An arginine projected from a helix at the edge of this site, beside a stretch of loops rich in leucine and phenylalanine. The target was an SRPBCC domain-containing protein from Mycobacteriales, and the binder a 76-residue minibinder. All structures and outcomes here were computed, and none was measured in an assay.

Target sequence: MLAREIRTEVRIAAPPQRVWAVLTDFGTYGQWNPFFVAVTGVAEPGAALSLRTKLFERSTPRNFAVTVRVADPARKLEWGGGLGIPRLMDGVHGFELTADGGGTAVRHYERLTGLLVPPAGRLVSTLEKRYLTLNDALRRRAEQIAP

Starting binder: MTEKELRKKLKALMKVMSKLFEEEMASGNASPKKMRKIKKVMDAISKAKVEEDLDEIYELIFSLLSDDDDDDDDDN

Predicted complex (target, then binder):
């Protein structure tokens, strides 16, 4: 089974607790998140999330049901599984938060597995670009929410 | 991307999709909706001529992997 990882980073001038609050306020994703345009669910391990996702900026949003794997407050949010054909492609998607001088360093990552991973290098590059855009939106949202 | 690189990628994608199609056909639980989505992907691969055609293929794969109904306009 072949695997590919997307790893991005962003520094946010807000404490990890505030970044966590933005990341886990799923009902407001449509106000800021350009990739996950609507999310329902709760940030608890084992819970289902419904992710309405745009692959490209002008794409028709598609719905994915995933399972929360990790929800460590102000430290790590991770979900995965539940894609319709896991042998074809499956993903584990996550955000790790580390306190950094009054702000937060965020690692935003995804590990993709499956039969499509070797021939889909441009898809992986597309997702990375979308995640960089998500990172900027997260930063703006978290820095905009004052104490 | 060169034309040769594109054709190699398209051939690899078709090989994966053809295998998936055969496995779905052989299962006792073949889904007509899933089969239609797989065929849409395979058709798009067979018609692709330029690198930009990969975007349509990826959109169709995204739809195949999603929970969404194939009806894009059922609410309007």
């Amino acid at each position: 089974m072949l695997a590919r990882e997307i790893r991005t980073e962003v520094r946010i001038a807000a404490p990890p607790q505030r970044v966590w609050a933005v990341l886990t306020d799923f009902g407001t994703y449509g106000q800021w998140n350009p990739f996950f345009v609507a999310v329902t669910g709760v940030a608890e391990p084992g819970a289902a999330l419904s992710l309405r996702t745009k692959l490209f900026e002008r794409s028709t949003p598609r719905n994915f049901a995933v399972t929360v794997r990790v929800a460590d407050p102000a430290r790590k949010l991770e979900w995965g599984g539940g894609l319709g054909i896991p042998r074809l492609m499956d993903g584990v998607h996550g955000f790790e938060l580390t306190a950094d001088g009054g702000g937060t360093a965020v690692r935003h990552y995804e590990r993709l597995t499956g039969l499509l991973v070797p021939p889909a290098g441009r898809l992986v590059s597309t997702l990375e670009k979308r995640y960089l855009t998500l990172n900027d939106a997260l930063r703006r949202r978290a820095e905009q929410i004052a104490p | 991307m060169t034309e040769k690189e594109l054709r190699k990628k398209l051939k690899a994608l078709m090989k994966v999709m053809s295998k998936l199609f055969e496995e779905e056909m052989a299962s006792g639980n073949a889904s007509p909706k899933k089969m239609r989505k797989i065929k849409k992907v395979m058709d798009a691969i067979s018609k692709a001529k330029v690198e930009e055609d990969l975007d349509e293929i990826y959109e169709l794969i995204f739809s195949l992997l999603s929970d969404d109904d194939d009806d894009d306009d059922d609410d309007n």

The binder met the site mainly through helices 1 and 3 and the loop after helix 3. Each mutant was built on the running best and compared with it. Residue numbers overlap between the chains, so target residues are labelled as such and all others are the binder's.

## Mutant 1

E51→W + L65→S was predicted to be damaging. On helix 3, W51 still lay against target R122 and made a backbone hydrogen bond to it, but the glutamate's salt bridge was gone. At the helix's far end, the small, polar S65 stayed against target I85 and lost the backbone hydrogen bond to target G84. Either replacement could have been responsible.

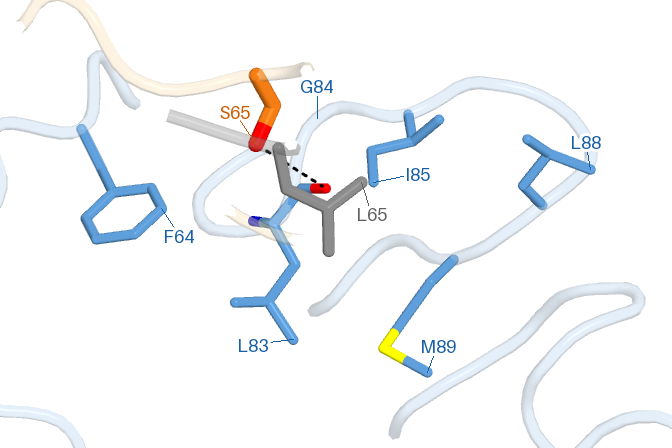
L65→S beside target G84 and I85, with the old side chain gray, the new one orange and target residues blue. In every panel, a dashed line is a polar contact in that particular model; the text goes by what most predictions agree on, which may be fewer bonds.

## Mutant 2

A12→G + K49→E left predicted affinity about the same. Position 12, on helix 1, only grazed target P119 with or without its methyl group. Loop position 49 had no lasting contact with either charge. The starting design remained the running best.

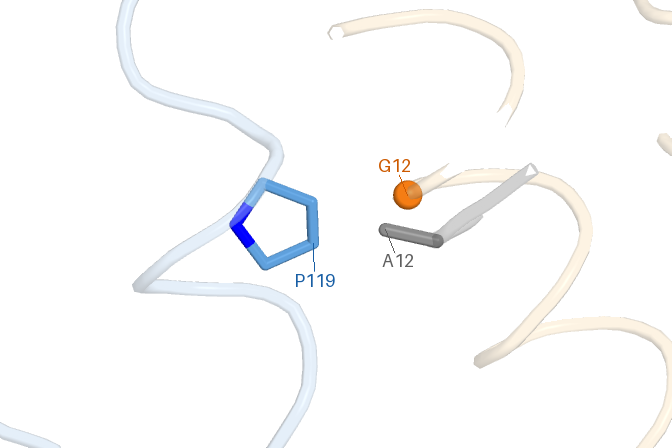
A12→G near target P119.

## Mutant 3

L20→F + D67→T was predicted to be advantageous and became the running best. On helix 1, F20 kept the leucine's contacts with target I85 and L88, offering that hydrophobic loop a broader surface. In the binder's tail, T67 retained the backbone pairing with target N63, while its other hydrogen bond moved from the backbone of target A65 to that of target N63. M17 also reached target L116. The credit could not be divided between the replacements.

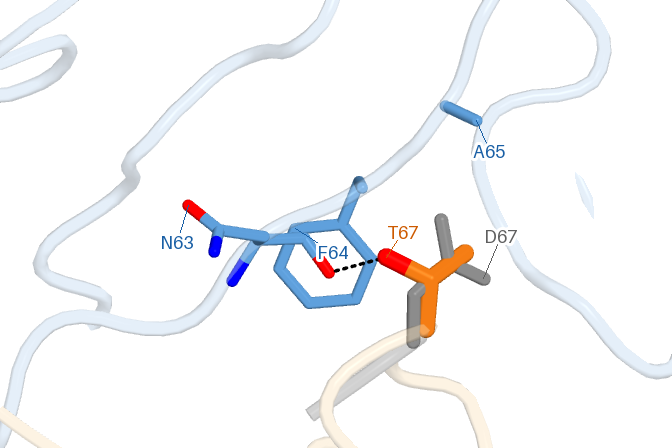
D67→T alongside target N63, F64 and A65.

## Mutant 4

L13→Q + E51→Q was predicted to be tolerated, without displacing the running best. Q13, on helix 1, rested on target P119 as the leucine had. Q51 stayed against target R122, with a backbone hydrogen bond in place of the salt bridge, which suggested that the charge at 51 was dispensable.

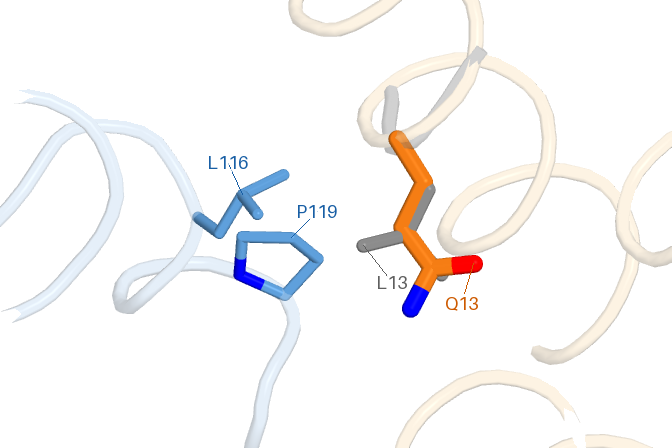
L13→Q near target L116 and P119.

## Mutant 5

Predicted affinity was lower for F62→L + L64→E, both on helix 3. F62 had sat among target L55, F64, M89 and L123. The smaller leucine kept target L55 and F64 and picked up target L83, but lost the others. E64 gave up the leucine's contact with target I85, and the binder shifted on the site. Poorer filling at 62 and a charge beside a hydrophobic loop were both plausible costs.

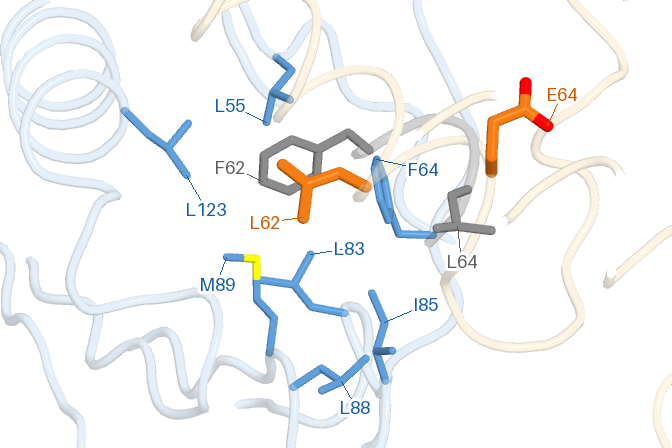
F62→L + L64→E among target L55, F64, I85, M89 and L123.

## Mutant 6

L65→A + N76→D made no clear difference to predicted affinity, and the running best stood. A65 touched target L83 and I85, as the leucine had, and also target F64. The backbone hydrogen bond to target G84 disappeared, so it was apparently not essential. Terminal position 76 formed no stable contact either way.

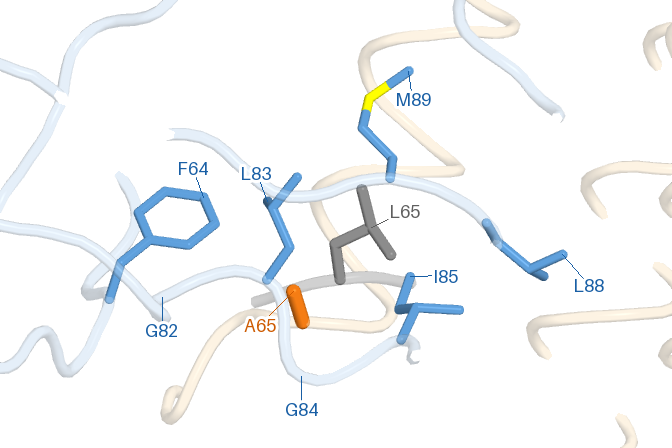
L65→A beside target F64, L83, G84 and I85.

## Mutant 7

The pair L64→F + T67→L was predicted to be tolerated, and was not carried forward. F64 kept target I85 and extended to target L88. L67 lost the threonine's extra hydrogen bond but preserved the backbone pairing with target N63, which needs no particular side chain. A small gain and a small loss may have cancelled.

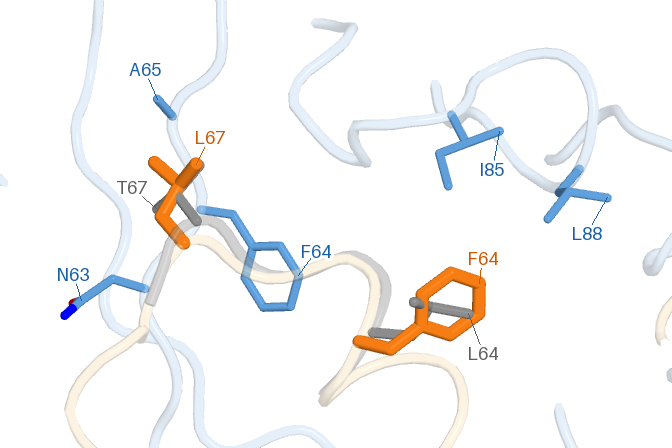
L64→F + T67→L with target I85, L88 and N63.

## Mutant 8

L13→K + Y58→H lowered predicted affinity. On helix 3, Y58 had touched target F56, A120 and L123 and hydrogen-bonded to the backbone of target P119. The shorter, more polar histidine retained only target L123. K13 left target P119 and merely brushed target L116. Since glutamine had been tolerated at 13, losing the tyrosine was a likely cost, though the lysine's charge could also have mattered.

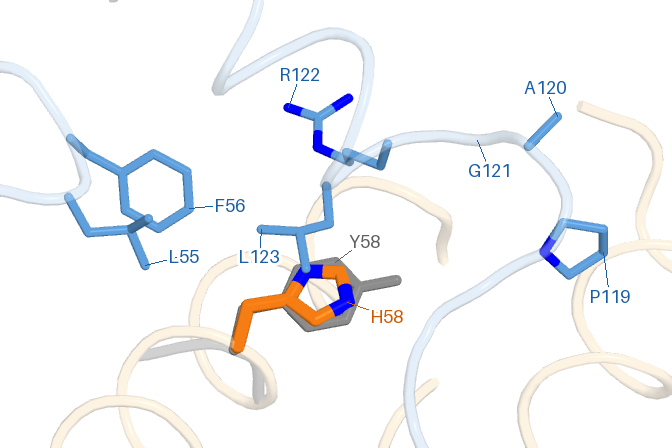
Y58→H among target F56, P119, A120 and L123.

## Mutant 9

F62→W + L65→R was predicted to be damaging. W62 held target L55 and F64, trading target M89 and L123 for target L83. R65 lay against target G84 and hydrogen-bonded to its backbone, but abandoned the leucine's contacts with target L83 and I85. A long, charged side chain probably suited that nonpolar patch poorly, although its effect was not separated from the tryptophan's.

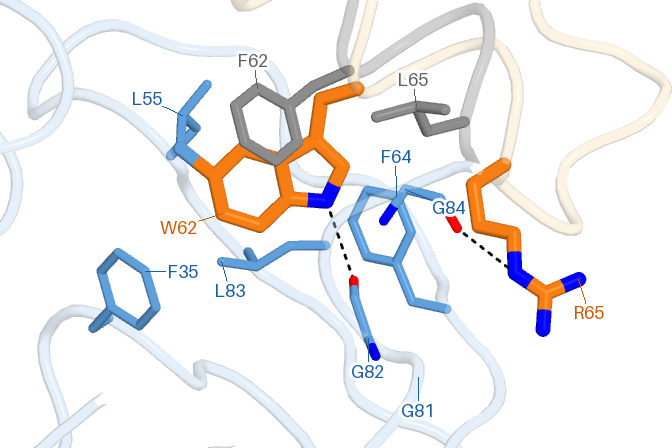
F62→W + L65→R near target L55, F64, L83 and G84.

## Mutant 10

With S63→D + S66→Y, predicted affinity fell. At the end of helix 3, S63 had rested against target R62, whereas D63 hardly reached it despite the opposite charge. In the following loop, Y66 touched target F64 and L83 but lost the serine's contact with target R62 and its hydrogen bond to the backbone of target N63. T67 also lost its bonds to target N63, suggesting that the bulky ring had pushed the tail off the target's strand.

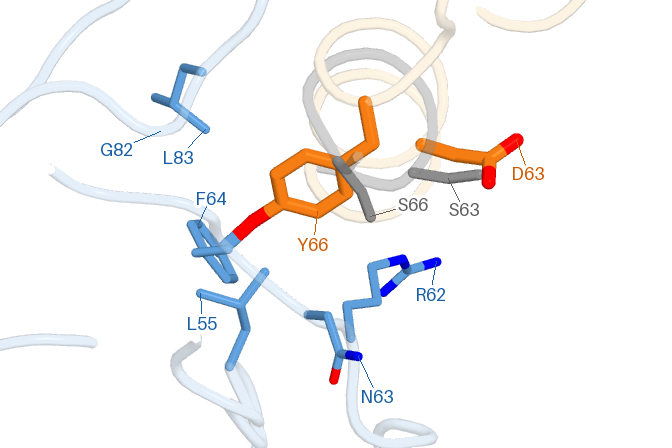
S63→D + S66→Y near target R62, N63, F64 and L83.

## Mutant 11

L65→K + S66→N was also predicted to be damaging. Much like arginine, K65 left target L83 and I85 for target G84, here with a hydrogen bond to the backbone of target G81. N66 kept none of the serine's contacts. A new salt bridge from E59 to target R62 evidently did not make up for these losses.

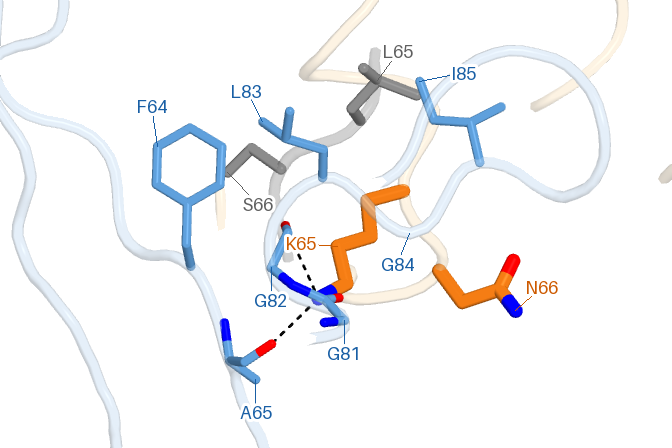
L65→K + S66→N near target F64, G81, G84 and I85.

## Mutant 12

Predicted affinity was much lower for E51→F + F62→I. F51 lost the salt bridge and made only glancing contact with target R122. I62 touched target L55, R62 and F64 but no longer reached target M89 or L123. As with leucine, an aliphatic side chain may have filled this hollow less well than a ring, though the contacts did not fully explain the size of the drop.

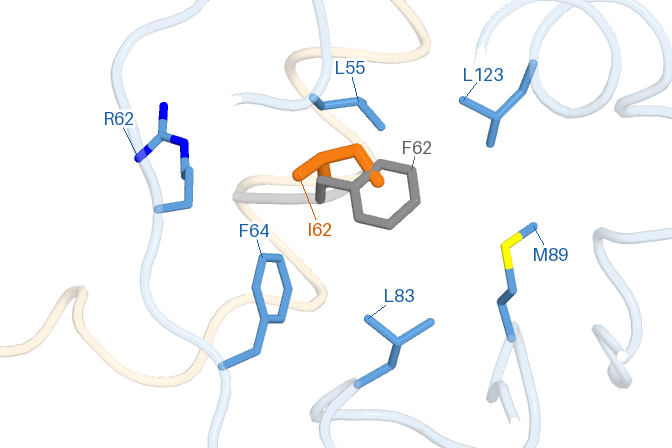
F62→I among target L55, R62, F64, M89 and L123.

## Mutant 13

K9→E + S63→N raised predicted affinity, making this the new running best. On helix 1, K9 had touched target P119 but sat near the like charge of target R4. E9 instead lay against target R122 and hydrogen-bonded to its backbone. N63 kept the serine's contact with target R62 and added a hydrogen bond. Relief of repulsion and the new bonds could each have helped.

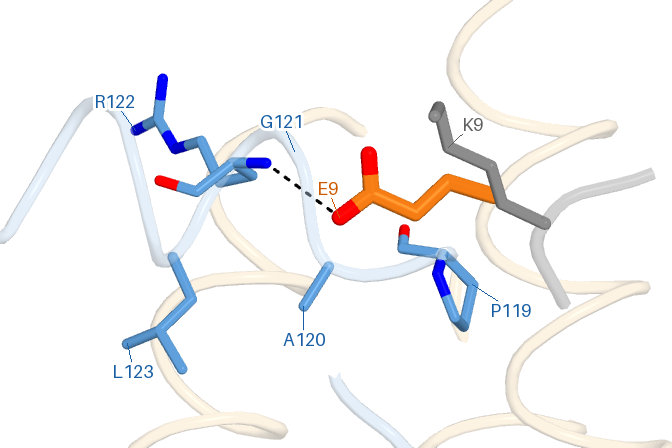
K9→E near target P119, G121 and R122.

## Mutant 14

F20→W + E23→H was predicted to be severely damaging. W20 still touched target I85 and L88 but lost the phenylalanine's contact with target R87. A turn further along helix 1, H23 made no lasting contact where the glutamate had formed a salt bridge with that arginine. E9 also came away from target R122, so the larger ring, the lost charge or both may have unsettled the helix's fit.

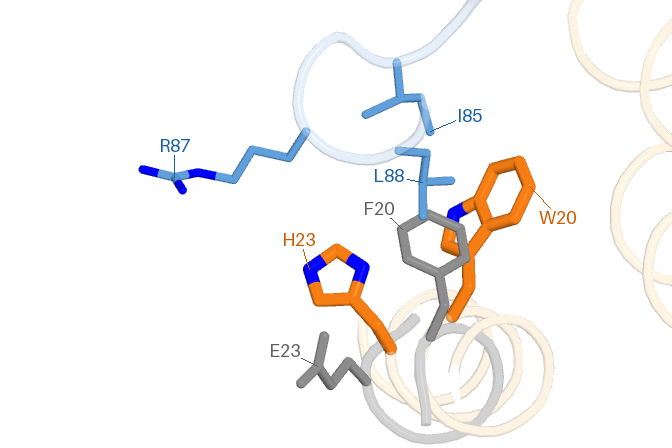
F20→W + E23→H beside target I85, R87 and L88.

## Mutant 15

E51→L + F62→W was predicted to be advantageous and took over as the running best. L51 gave up the salt bridge but stayed against target R122, whose long aliphatic stem can suit a leucine. In the previous running best, F62 had touched target L55 and F64. W62 added target F35, R62 and L127 and hydrogen-bonded to target T53. The contrast with mutant 9 suggested that arginine at 65 had been the problem there, although the background also differed.

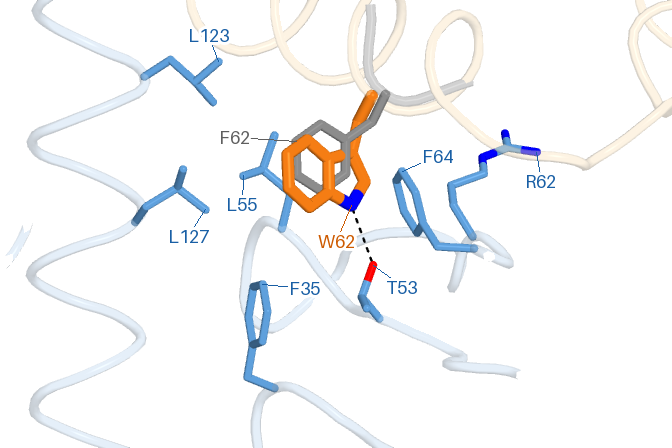
F62→W among target F35, T53, L55, R62, F64 and L127.

## Mutant 16

M25→K + W62→F left predicted affinity essentially unchanged, and the running best was kept. Position 25, on helix 1, had no persistent target contact before or after. F62 touched target T53, L55, R62 and F64, without the hydrogen bond or the reach to target F35 and L127. Either ring therefore seemed adequate, hinting that L51 had supplied much of the preceding gain.

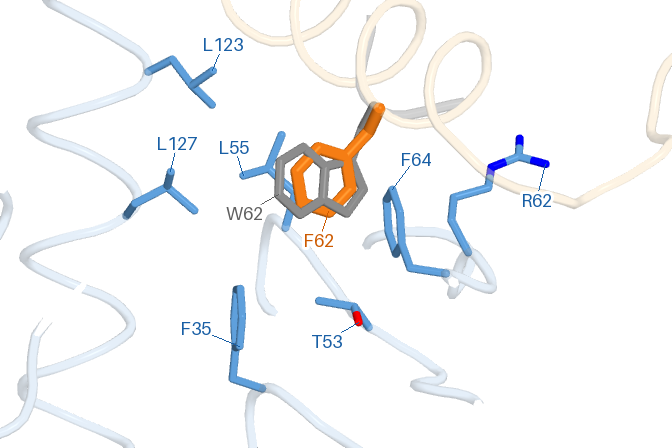
W62→F among target F35, T53, L55, R62, F64 and L127.

## The overall best

The best design was mutant 15, carrying K9→E + L20→F + E51→L + F62→W + S63→N + D67→T. Its predicted affinity was far higher than the starting design's, and its interface was modelled with confidence.

Final binder: MTEKELRKELKALMKVMSKFFEEEMASGNASPKKMRKIKKVMDAISKAKVLEDLDEIYELIWNLLSTDDDDDDDDN

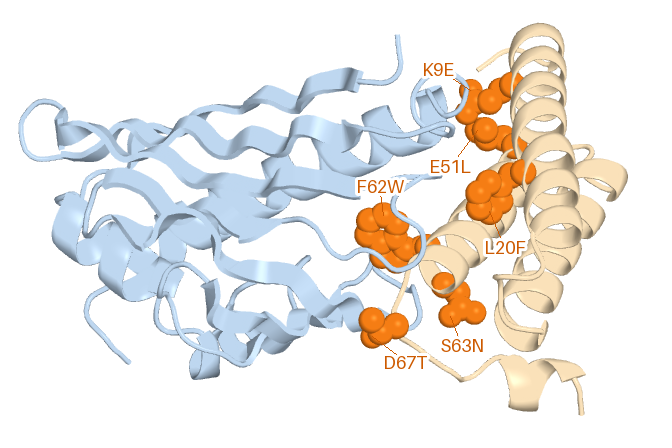
The final complex, with the target pale blue, the binder pale orange and side chains that differ from the start as orange spheres.

## What the target wants

These preferences were inferred from paired replacements. The predictions favored an aromatic core on helix 3, with tryptophan or phenylalanine at 62 against target L55 and F64, and tyrosine at 58 against target A120 and L123. The hydrophobic loop around target I85 suited phenylalanine at 20, leucine or phenylalanine at 64, and leucine or alanine at 65.

Around that core, the predictions favored partners for the target's arginines: glutamate at 9 and leucine at 51 for target R122, glutamate at 23 for target R87, and asparagine at 63 for target R62. Serine at 66 and threonine at 67 suited the tail's backbone pairing with target N63.

Replacements to avoid, each seen in a mutant with lower predicted affinity, were aliphatic residues at 62, aromatic rings at 51, charges at 13, 63, 64 or 65, serine at 65, larger side chains at 66, tryptophan at 20, and histidine at 23 or 58.